# Side-chain changes in a minibinder against bacterial dUTP diphosphatase

The surface covered on this bacterial dUTP diphosphatase is a patch of β-strands and neighbouring loops, where nonpolar side chains lie among exposed backbone groups and charged residues. A helical minibinder of 64 residues rests on it, mainly through helices 1 and 2. All structures and changes in binding described here are predictions, not measurements.

Target sequence: MIDLKIKKLHEDAVIPKAATEGSAGLDLTCIEDGVALIDACGPVITFKTGLAINIPEGYAGLLIPRSSIAVKTSYVLSNSVGVLDSDYRGEITAKFRDFNEFYGGKIYKKGDRICQLVIVPVPKVNVIEVEELDDTERGEGSYGSTGD

Starting binder: MDENSKRAYRFVLRRLKGSGDPDYAERFLKSFLTANKFTEEQIEELREEFPEEYEEVLEIIKRR

The two are predicted to dock like this:
Amino acid sequence: MIDLKIKKLHEDAVIPKAATEGSAGLDLTCIEDGVALIDACGPVITFKTGLAINIPEGYAGLLIPRSSIAVKTSYVLSNSVGVLDSDYRGEITAKFRDFNEFYGGKIYKKGDRICQLVIVPVPKVNVIEVEELDDTERGEGSYGSTGD
Amino acid sequence: MDENSKRAYRFVLRRLKGSGDPDYAERFLKSFLTANKFTEEQIEELREEFPEEYEEVLEIIKRR
């Protein structure tokens, strides 16, 4: 078990709790309605959580959709998965695009649970460029590369 | 005004029309215009570009 230290940046922020013993994620609640900001690729709807966290070194936070997003909404997280590095101390925000501007669906509003946070262990890597790769049974081939 | 801003404005209007929530529609439209720092002249230009969609959202807001 790791300690996840969480700071409220706003009086309306909600400290997340695990929904069940087996839950992988912590539901994050927005402190206000989403705001559509225009970027190079069109409008992005940003929700603020009013939270900052201290993720332990050796871990990262993943911001991912709640399971209901695909069946109840037309939202998509703009970056597919948000990655929170262990040294990030800024406010946690969730950024969505809406695929279907004409049709209804749930619209997230102040007080809604908009995404979930999952903490995962991450190894440190040392990147080494090479001219050749080690041989394997799979090699450069597809399934069945051993003979055929 | 650039095409990306025009498309974003139309997106917002169409989404708000579909919401059926007059208080939300008013709040979201105001926050969108403010957050993106549109001038009054730019807001008028956007309204003239999409007059039917704008009026549909106004009708929703007036029903509260």
């Amino acid at each position: 078990m790791i300690d996840l230290k969480i700071k409220k940046l706003h009086e309306d922020a909600v400290i997340p709790k695990a929904a069940t013993e087996g839950s992988a994620g912590l539901d994050l609640t927005c402190i206000e309605d989403g705001v559509a900001l225009i970027d190079a690729c069109g409008p992005v709807i940003t929700f603020k959580t009013g939270l900052a966290i201290n993720i332990p070194e050796g871990y990262a936070g993943l911001l991912i959709p709640r399971s209901s997003i695909a069946v109840k909404t037309s939202y998509v997280l703009s970056n597919s998965v948000g990655v929170l590095d262990s040294d990030y101390r800024g406010e946690i925000t969730a950024k969505f695009r809406d695929f279907n501007e004409f049709y209804g669906g749930k619209i997230y509003k102040k007080g809604d649970r908009i995404c979930q946070l999952v903490i995962v262990p991450v190894p440190k890597v040392n990147v080494i460029e090479v001219e050749e790769l080690d041989d394997t049974e799979r090699g450069e081939g597809s399934y069945g590369s051993t003979g055929d | 005004m650039d095409e990306n801003s025009k498309r974003a404005y139309r997106f917002v209007l169409r989404r708000l029309k579909g919401s059926g929530d007059p208080d939300y529609a008013e709040r979201f439209l105001k926050s969108f215009l403010t957050a993106n720092k549109f001038t009054e002249e730019q807001i008028e230009e956007l309204r003239e570009e999409f007059p039917e969609e704008y009026e549909e959202v106004l009708e929703i807001i007036k029903r509260r």

Target residues are always identified as such, and all others belong to the binder. Each trial modifies the best design so far and is compared with it.

## Trial 1: R15Q/R27D/F28M/E48K

R15, on helix 1, hydrogen-bonds to target Y75, lies against target I107 and forms a salt bridge with target D98. On helix 2, R27 pairs with target D33 and F28 covers target G34 and A36. E48, on helix 3, has no lasting contact.

The result is a large predicted loss, with no reliable binding pose. Placing an aspartate opposite target D33 may cause repulsion, though any of the substitutions could contribute.

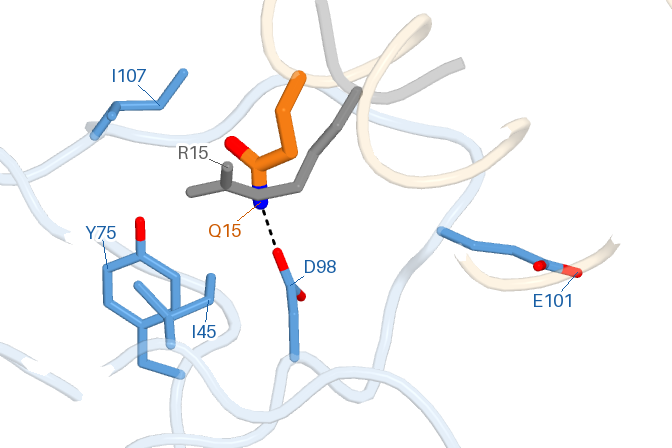
R15Q near target Y75, D98 and I107, with the old side chain gray, the new one orange and target residues blue, as in all close-ups. Only one of the repeated predictions is pictured each time, with dashes for its possible hydrogen bonds; a bond that most other predictions lack is treated as absent in the text.

## Trial 2: R15Q/L16A/G18F/S19D

These all sit on helix 1. R15 engages target Y75, D98 and I107, S19 grazes target I107, and L16 and G18 make no steady contact.

This variant outperforms the start in silico and becomes the best design so far. Q15 gives up the salt bridge but keeps the hydrogen bond to target Y75. F18 reaches target F102 and G104, D19 takes over from D21 in pairing with target K109, and A16 stays clear of the target. N4 and R7 also gain hydrogen bonds to target backbone. The added aromatic surface plausibly helps, but the credit belongs to the set.

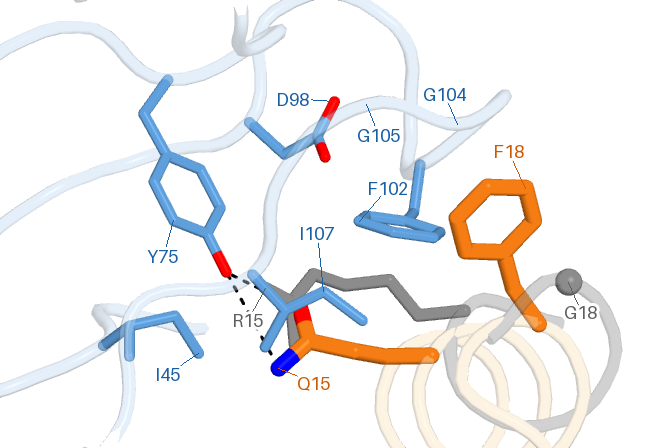
R15Q and G18F with target Y75, D98, F102 and G104.

## Trial 3: F11Y/Q15Y/R27K/F38I

F11, on helix 1, nestles against target P43, I45, D98 and F102, and Q15 bonds to target Y75. R27 pairs with target D33, while loop residue F38 touches target I38.

Together these are predicted to impair binding severely. Y11 hydrogen-bonds to target D98 and Y15 to target Y75, but K27 and I38 lose hold of the target, and R7 drops its backbone bond. The new tyrosine contacts apparently cannot offset those losses.

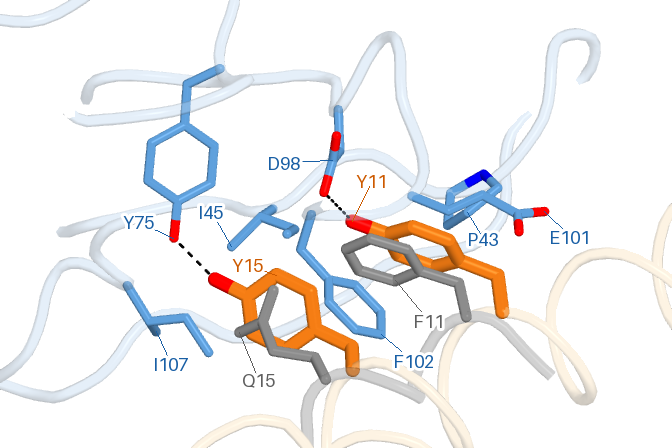
F11Y and Q15Y among target P43, I45, Y75 and D98.

## Trial 4: R14E/Q15F/F32I/A35S

R14, on helix 1, forms a salt bridge with target E101, and Q15 bonds to target Y75. On helix 2, F32 covers target A36 and I38, while A35 brushes target V35 and L37.

The variant badly underperforms in silico and cannot be placed on the target with confidence. E14 would face a like charge, and F15 has no polar group to offer target Y75. Either could matter.

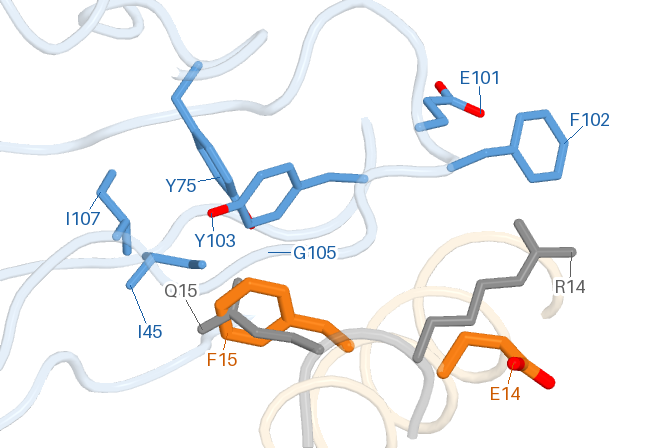
Q15F and R14E near target Y75, E101 and F102.

## Trial 5: N4D/R7Y/Y24R/P51S

Early in helix 1, N4 hydrogen-bonds to the backbone of target D39 and A40, and R7 to that of target C41. Y24, on helix 2, lies against target D33, I107 and K109. P51, on helix 4, is off the interface.

A large predicted loss follows. D4 and Y7 still touch the target loop but no longer bond to it, R24 misses target I107, and D19 loses its salt bridge. Aspartate cannot donate a side-chain hydrogen bond as asparagine does, which may be part of the cost.

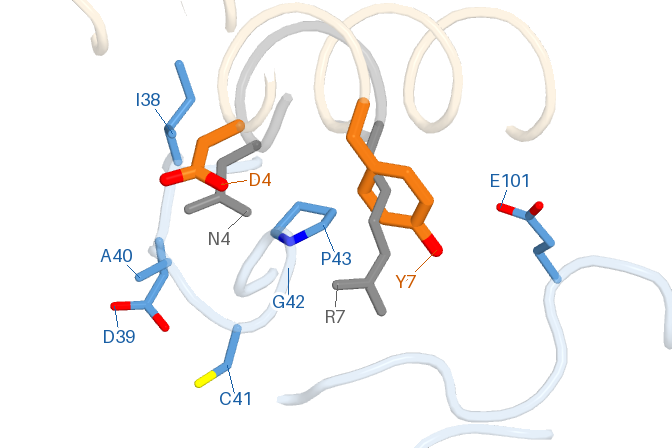
N4D and R7Y beside target D39, A40, C41 and P43.

## Trial 6: F11Y/D19E

F11 sits against target P43, I45, D98 and F102. D19 touches target I107 and pairs with target K109.

Predicted binding is essentially unchanged, so the substitutions are not kept. Y11 adds a hydrogen bond to target D98 and E19 preserves the salt bridge, while Q15 loses its bond to target Y75. Gains and losses may cancel. This also suggests that F11Y alone does not account for trial 3.

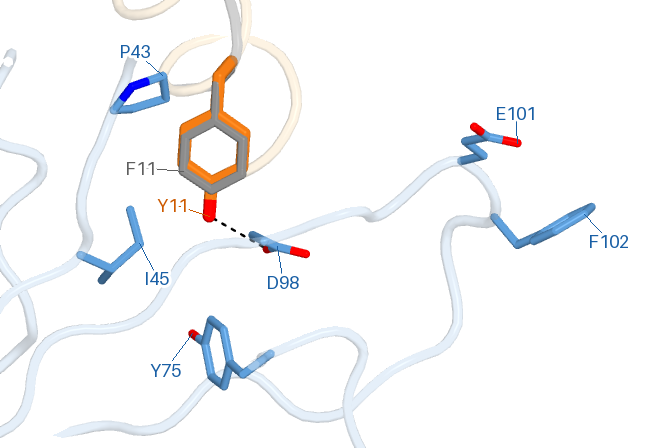
F11Y with target P43, I45, Y75 and D98.

## Trial 7: F18E/Y24F

F18 rests on target F102 and G104, and Y24 on target D33, I107 and K109.

The pair underperforms in silico. F24 keeps the tyrosine's partners, whereas E18 makes no steady contact, and F28 slips off target A36. Losing the ring at position 18 is the likelier cause, although a role for the Y24 hydroxyl is not excluded.

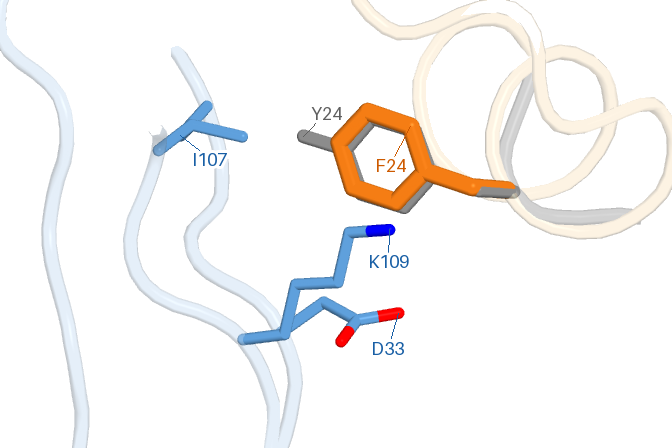
Y24F beside target D33, I107 and K109.

## Trial 8: S5V/R14E/D19Q/N36I

S5 skims target I38, while R14 and D19 pair with target E101 and K109, respectively. N36, on helix 2, hydrogen-bonds to the backbone of target A36 and I38.

Binding is predicted to suffer greatly, and no dependable complex emerges. Isoleucine cannot reproduce the asparagine's bonds to the target strand, and both salt bridges are ruled out, so there are several likely causes.

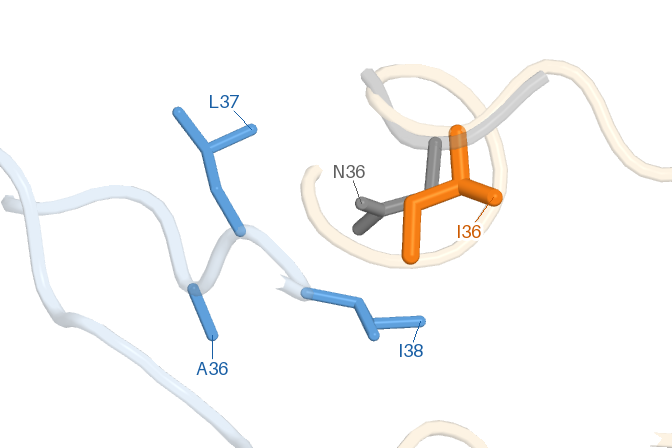
N36I with target A36, L37 and I38, the variant overlaid on the earlier design's pose.

## Trial 9: A8Q/Q15A/F18N/D19Y

A8, on helix 1, tucks against target I38 and P43. Further along, Q15 bonds to target Y75, F18 covers target F102 and G104, and D19 pairs with target K109.

This set brings a steep predicted loss and leaves the pose uncertain. Glutamine may crowd the space around position 8, while the other substitutions remove a hydrogen-bonding group, a ring and a charge.

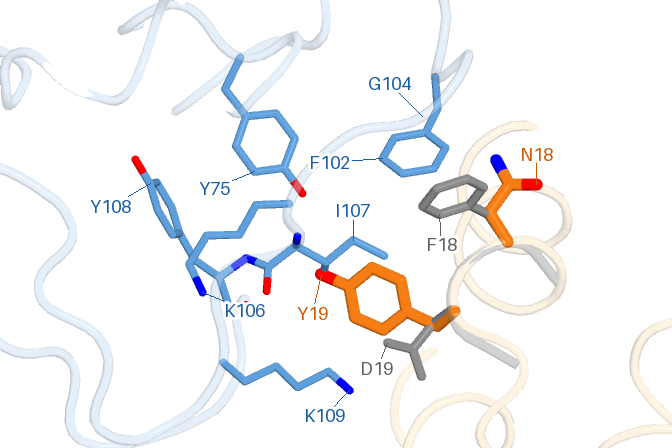
D19Y and F18N near target F102, G104 and K109, superimposed on the earlier design's pose.

## Trial 10: N4F/A8L/R27N/N36M

N4 and N36 both bond to the backbone of the target's A36–A40 stretch. A8 meets target I38 and P43, and R27 pairs with target D33.

In silico the variant underperforms by a wide margin, without settling into a credible pose. Nonpolar replacements for the asparagines would leave target backbone groups without partners, and leucine may be too bulky at position 8.

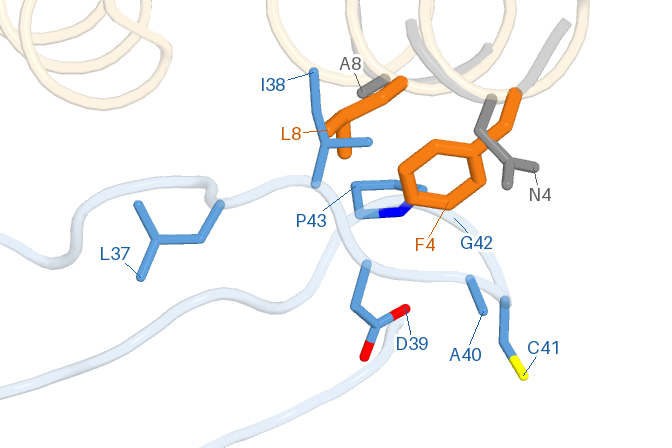
N4F and A8L near target I38, D39, A40 and P43, shown on the earlier design's pose.

## Trial 11: R14I/Q15E/S31D/E48K

R14 pairs with target E101, and Q15 bonds to target Y75 while touching target F102 and I107. S31, on helix 2, meets target V35. E48 is away from the interface.

The combination is predicted to improve binding, and all four substitutions are carried forward. I14 lies against target F102 and Y103, R10 joins it on target F102, and R7 settles onto target P43 and E101. E15 bonds to target Y75 and the backbone of target G105, despite sitting near the like charge of target D98. D31 still meets target V35, and K48 remains free. Nonpolar cover for the target's aromatic rings may be worth more than the R14 salt bridge.

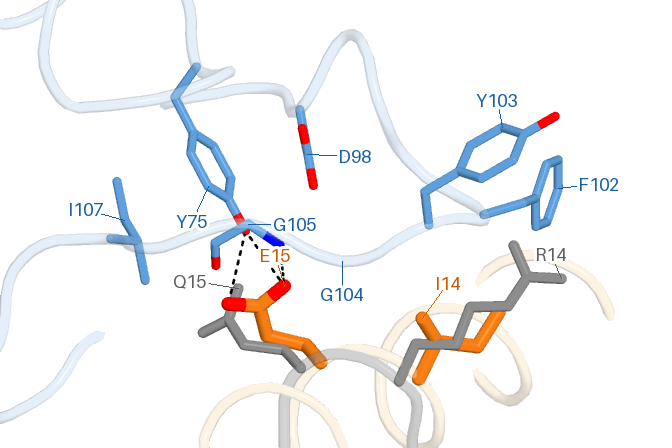
Q15E and R14I with target Y75, D98, F102, Y103 and G105.

## Trial 12: E15Y/F18E/F28A/A35K

E15 bonds to target Y75 and G105, and F18 now lies over target G104 and G105. F28 touches target A36, and A35 grazes target V35 and L37.

The predicted loss is large. Y15 bonds to target D98 instead, E18 only brushes target F102, and A28 falls short of the target. K35 reaches target V35 but sits close to the binder's own K48. Stripping away both phenylalanines probably costs more than the tyrosine returns.

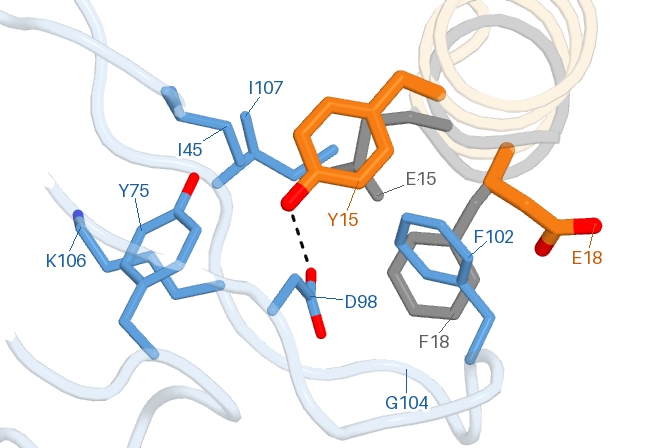
E15Y and F18E near target Y75, D98, F102 and G104.

## Trial 13: R10E/F11G/F18Y/N36S

R10 leans on target F102, and F11 on target P43, I45, D98 and E101. F18 covers target G104 and G105, and N36 bonds to the target's strand backbone.

These substitutions are predicted to impair binding heavily, with no trustworthy pose. Glycine would leave a hole in the middle of the interface and could loosen helix 1. Serine may also be too short to stand in for N36.

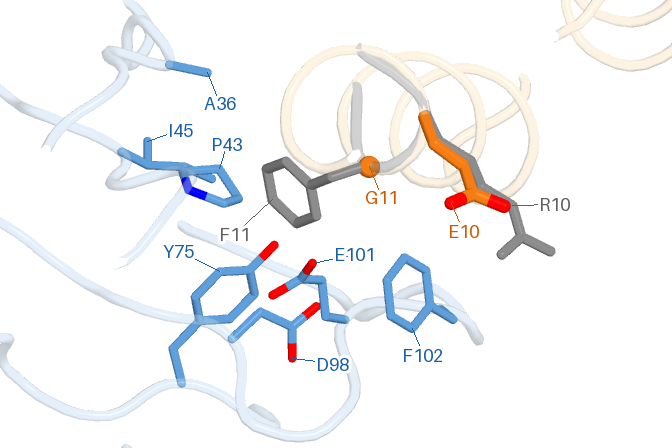
F11G and R10E near target P43, I45, E101 and F102, mapped onto the earlier design's pose.

## Trial 14: N4D/R10K/I14K/D31E

N4 bonds to the backbone of target D39 and A40. R10 and I14 share target F102, with I14 also touching target Y103, and D31 meets target V35.

Mild as most of these look, the variant strongly underperforms in silico. E31 keeps its contact, but D4 loses its hydrogen bonds, K10 disengages, and K14 shifts to target E101. R7 also lets go of target C41, P43 and E101. Helix 1 seems to lose its grip on both target loops.

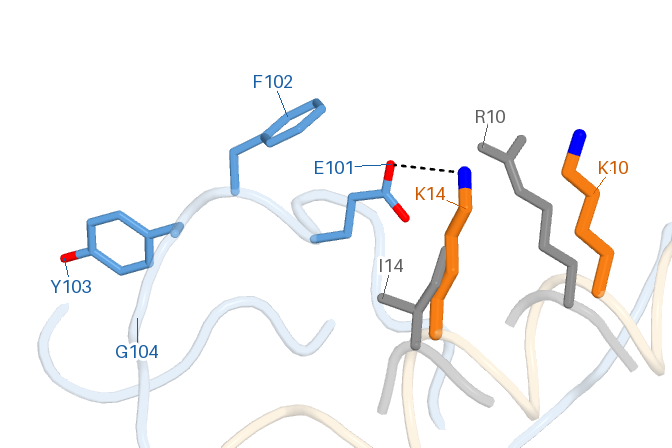
I14K and R10K beside target E101, F102 and Y103.

## Trial 15: E15Q/P51S

E15 bonds to target Y75 and the backbone of target G105, close to the acidic target D98. P51 has no target contact.

Here there is a predicted gain, and this becomes the best design so far. Q15 keeps both hydrogen bonds without carrying a negative charge, so relief of repulsion is the natural reading. S51 stays off the interface, though an effect through the binder's fold remains possible.

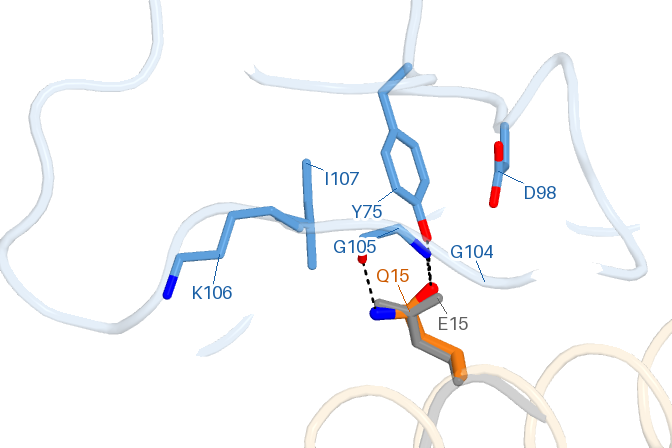
E15Q with target Y75, D98 and G105.

## Trial 16: S5T/R7Y/F28M/D31K

S5 grazes target I38. R7 bonds to the backbone of target C41, lies on target P43 and forms a salt bridge with target E101. F28 covers target A36 and I45, and D31 meets target V35.

The outcome is a major predicted loss. T5 gains contact with target I38, and K31 pairs with target E32 and bonds to the backbone of target D33. However, Y7 retains only target P43, M28 disengages, and N4 loses its bond to target D39. The new contacts at the rim appear to be poor compensation.

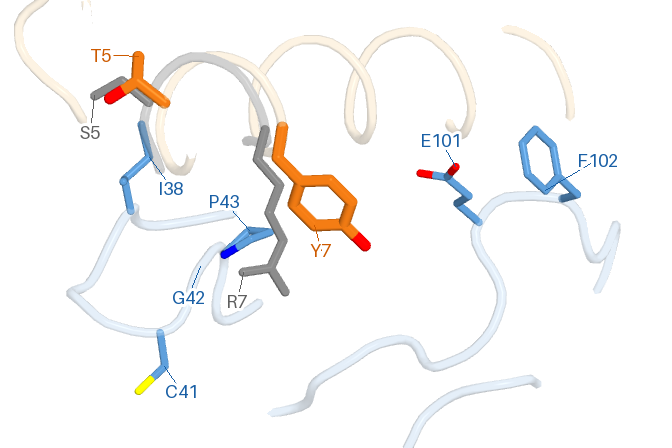
R7Y and S5T near target I38, C41, P43 and E101.

## Trial 17: R7S/F11L/Y24D/R27G

R7 engages target C41, P43 and E101, and F11 fits among target P43, I45, Y75, D98 and E101. Y24 lies on target D33 and K109, and R27 pairs with target D33.

The variant falls far behind in silico, and its placement is unresolved. Every substitution shrinks a contacting side chain, and D24 would put an acid beside target D33, so the damage is probably shared.

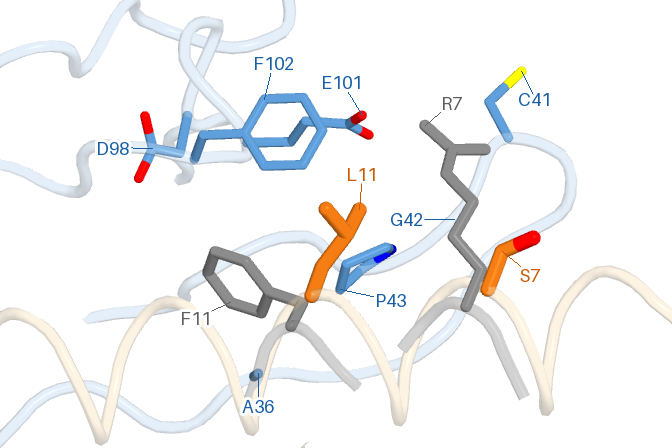
F11L and R7S near target C41, P43, D98 and E101.

## Trial 18: N4V/F11R

N4 bonds to the backbone of target D39 and A40, and F11 occupies the patch around target P43, I45 and Y75.

This pair is predicted to impair binding sharply. V4 merely skims the loop. R11 forms a salt bridge with target D98 but abandons target I45 and Y75, while R7 loses its backbone bond and I14 leaves target F102. A charge pair seems not to replace the ring here, though the cost of N4V cannot be separated out.

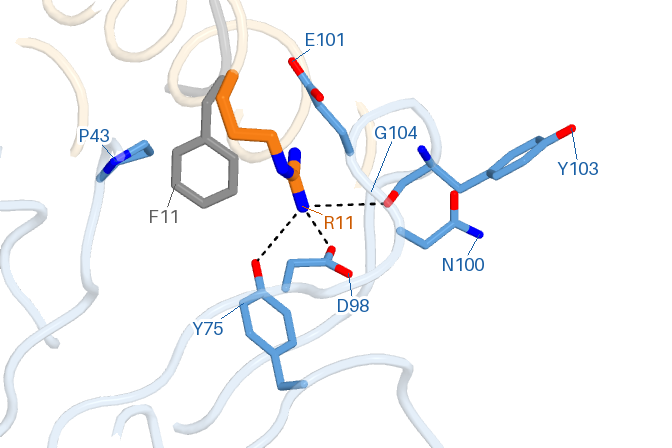
F11R with target P43, Y75, D98 and E101.

## The best design and what this target wants

The best design overall comes from trial 15 and carries R14I/R15Q/L16A/G18F/S19D/S31D/E48K/P51S. It far outperforms the start in silico, and its interface is predicted with confidence.

Final binder: MDENSKRAYRFVLIQAKFDGDPDYAERFLKDFLTANKFTEEQIEELRKEFSEEYEEVLEIIKRR

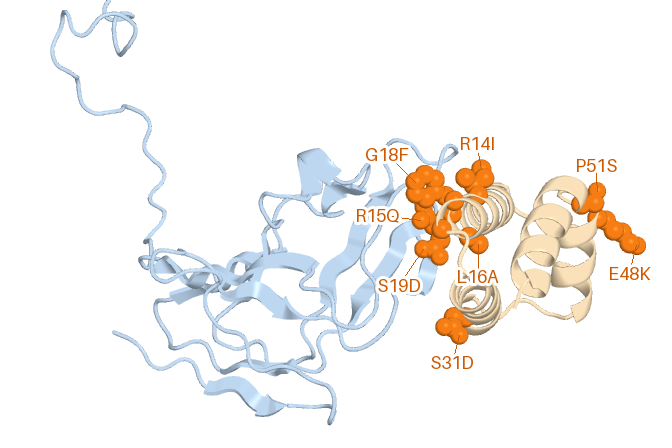
The final complex, with the target pale blue, the binder pale orange and side chains that differ from the start as orange spheres.

No substitution was tried alone, so the advice for each position is an inference. On helix 1, the predictions favor an aromatic ring at 11 over target P43 and I45, with tyrosine apparently tolerated. They also favor a small residue at 8, a nonpolar one at 14 against target F102 and Y103, and phenylalanine at 18 over target G104 and G105. Position 15 appears best served by neutral glutamine, bonding to target Y75 and G105. F28, F32 and F38 cover the target strands, and Y24 lies along target D33 and K109.

Around that core, the predictions favor asparagines at 4 and 36 and arginine at 7 for bonding to target backbone, along with R10 against target F102. They also favor an acid at 19 for target K109 and arginine at 27 for target D33.

The changes to avoid, on these predictions, are removing the backbone-bonding groups, shrinking or charging the interface phenylalanines, placing an aromatic ring at 15, and setting acids opposite target D33, D98 or E101. A new salt bridge or hydrogen bond is not expected to help if it comes at the expense of these contacts.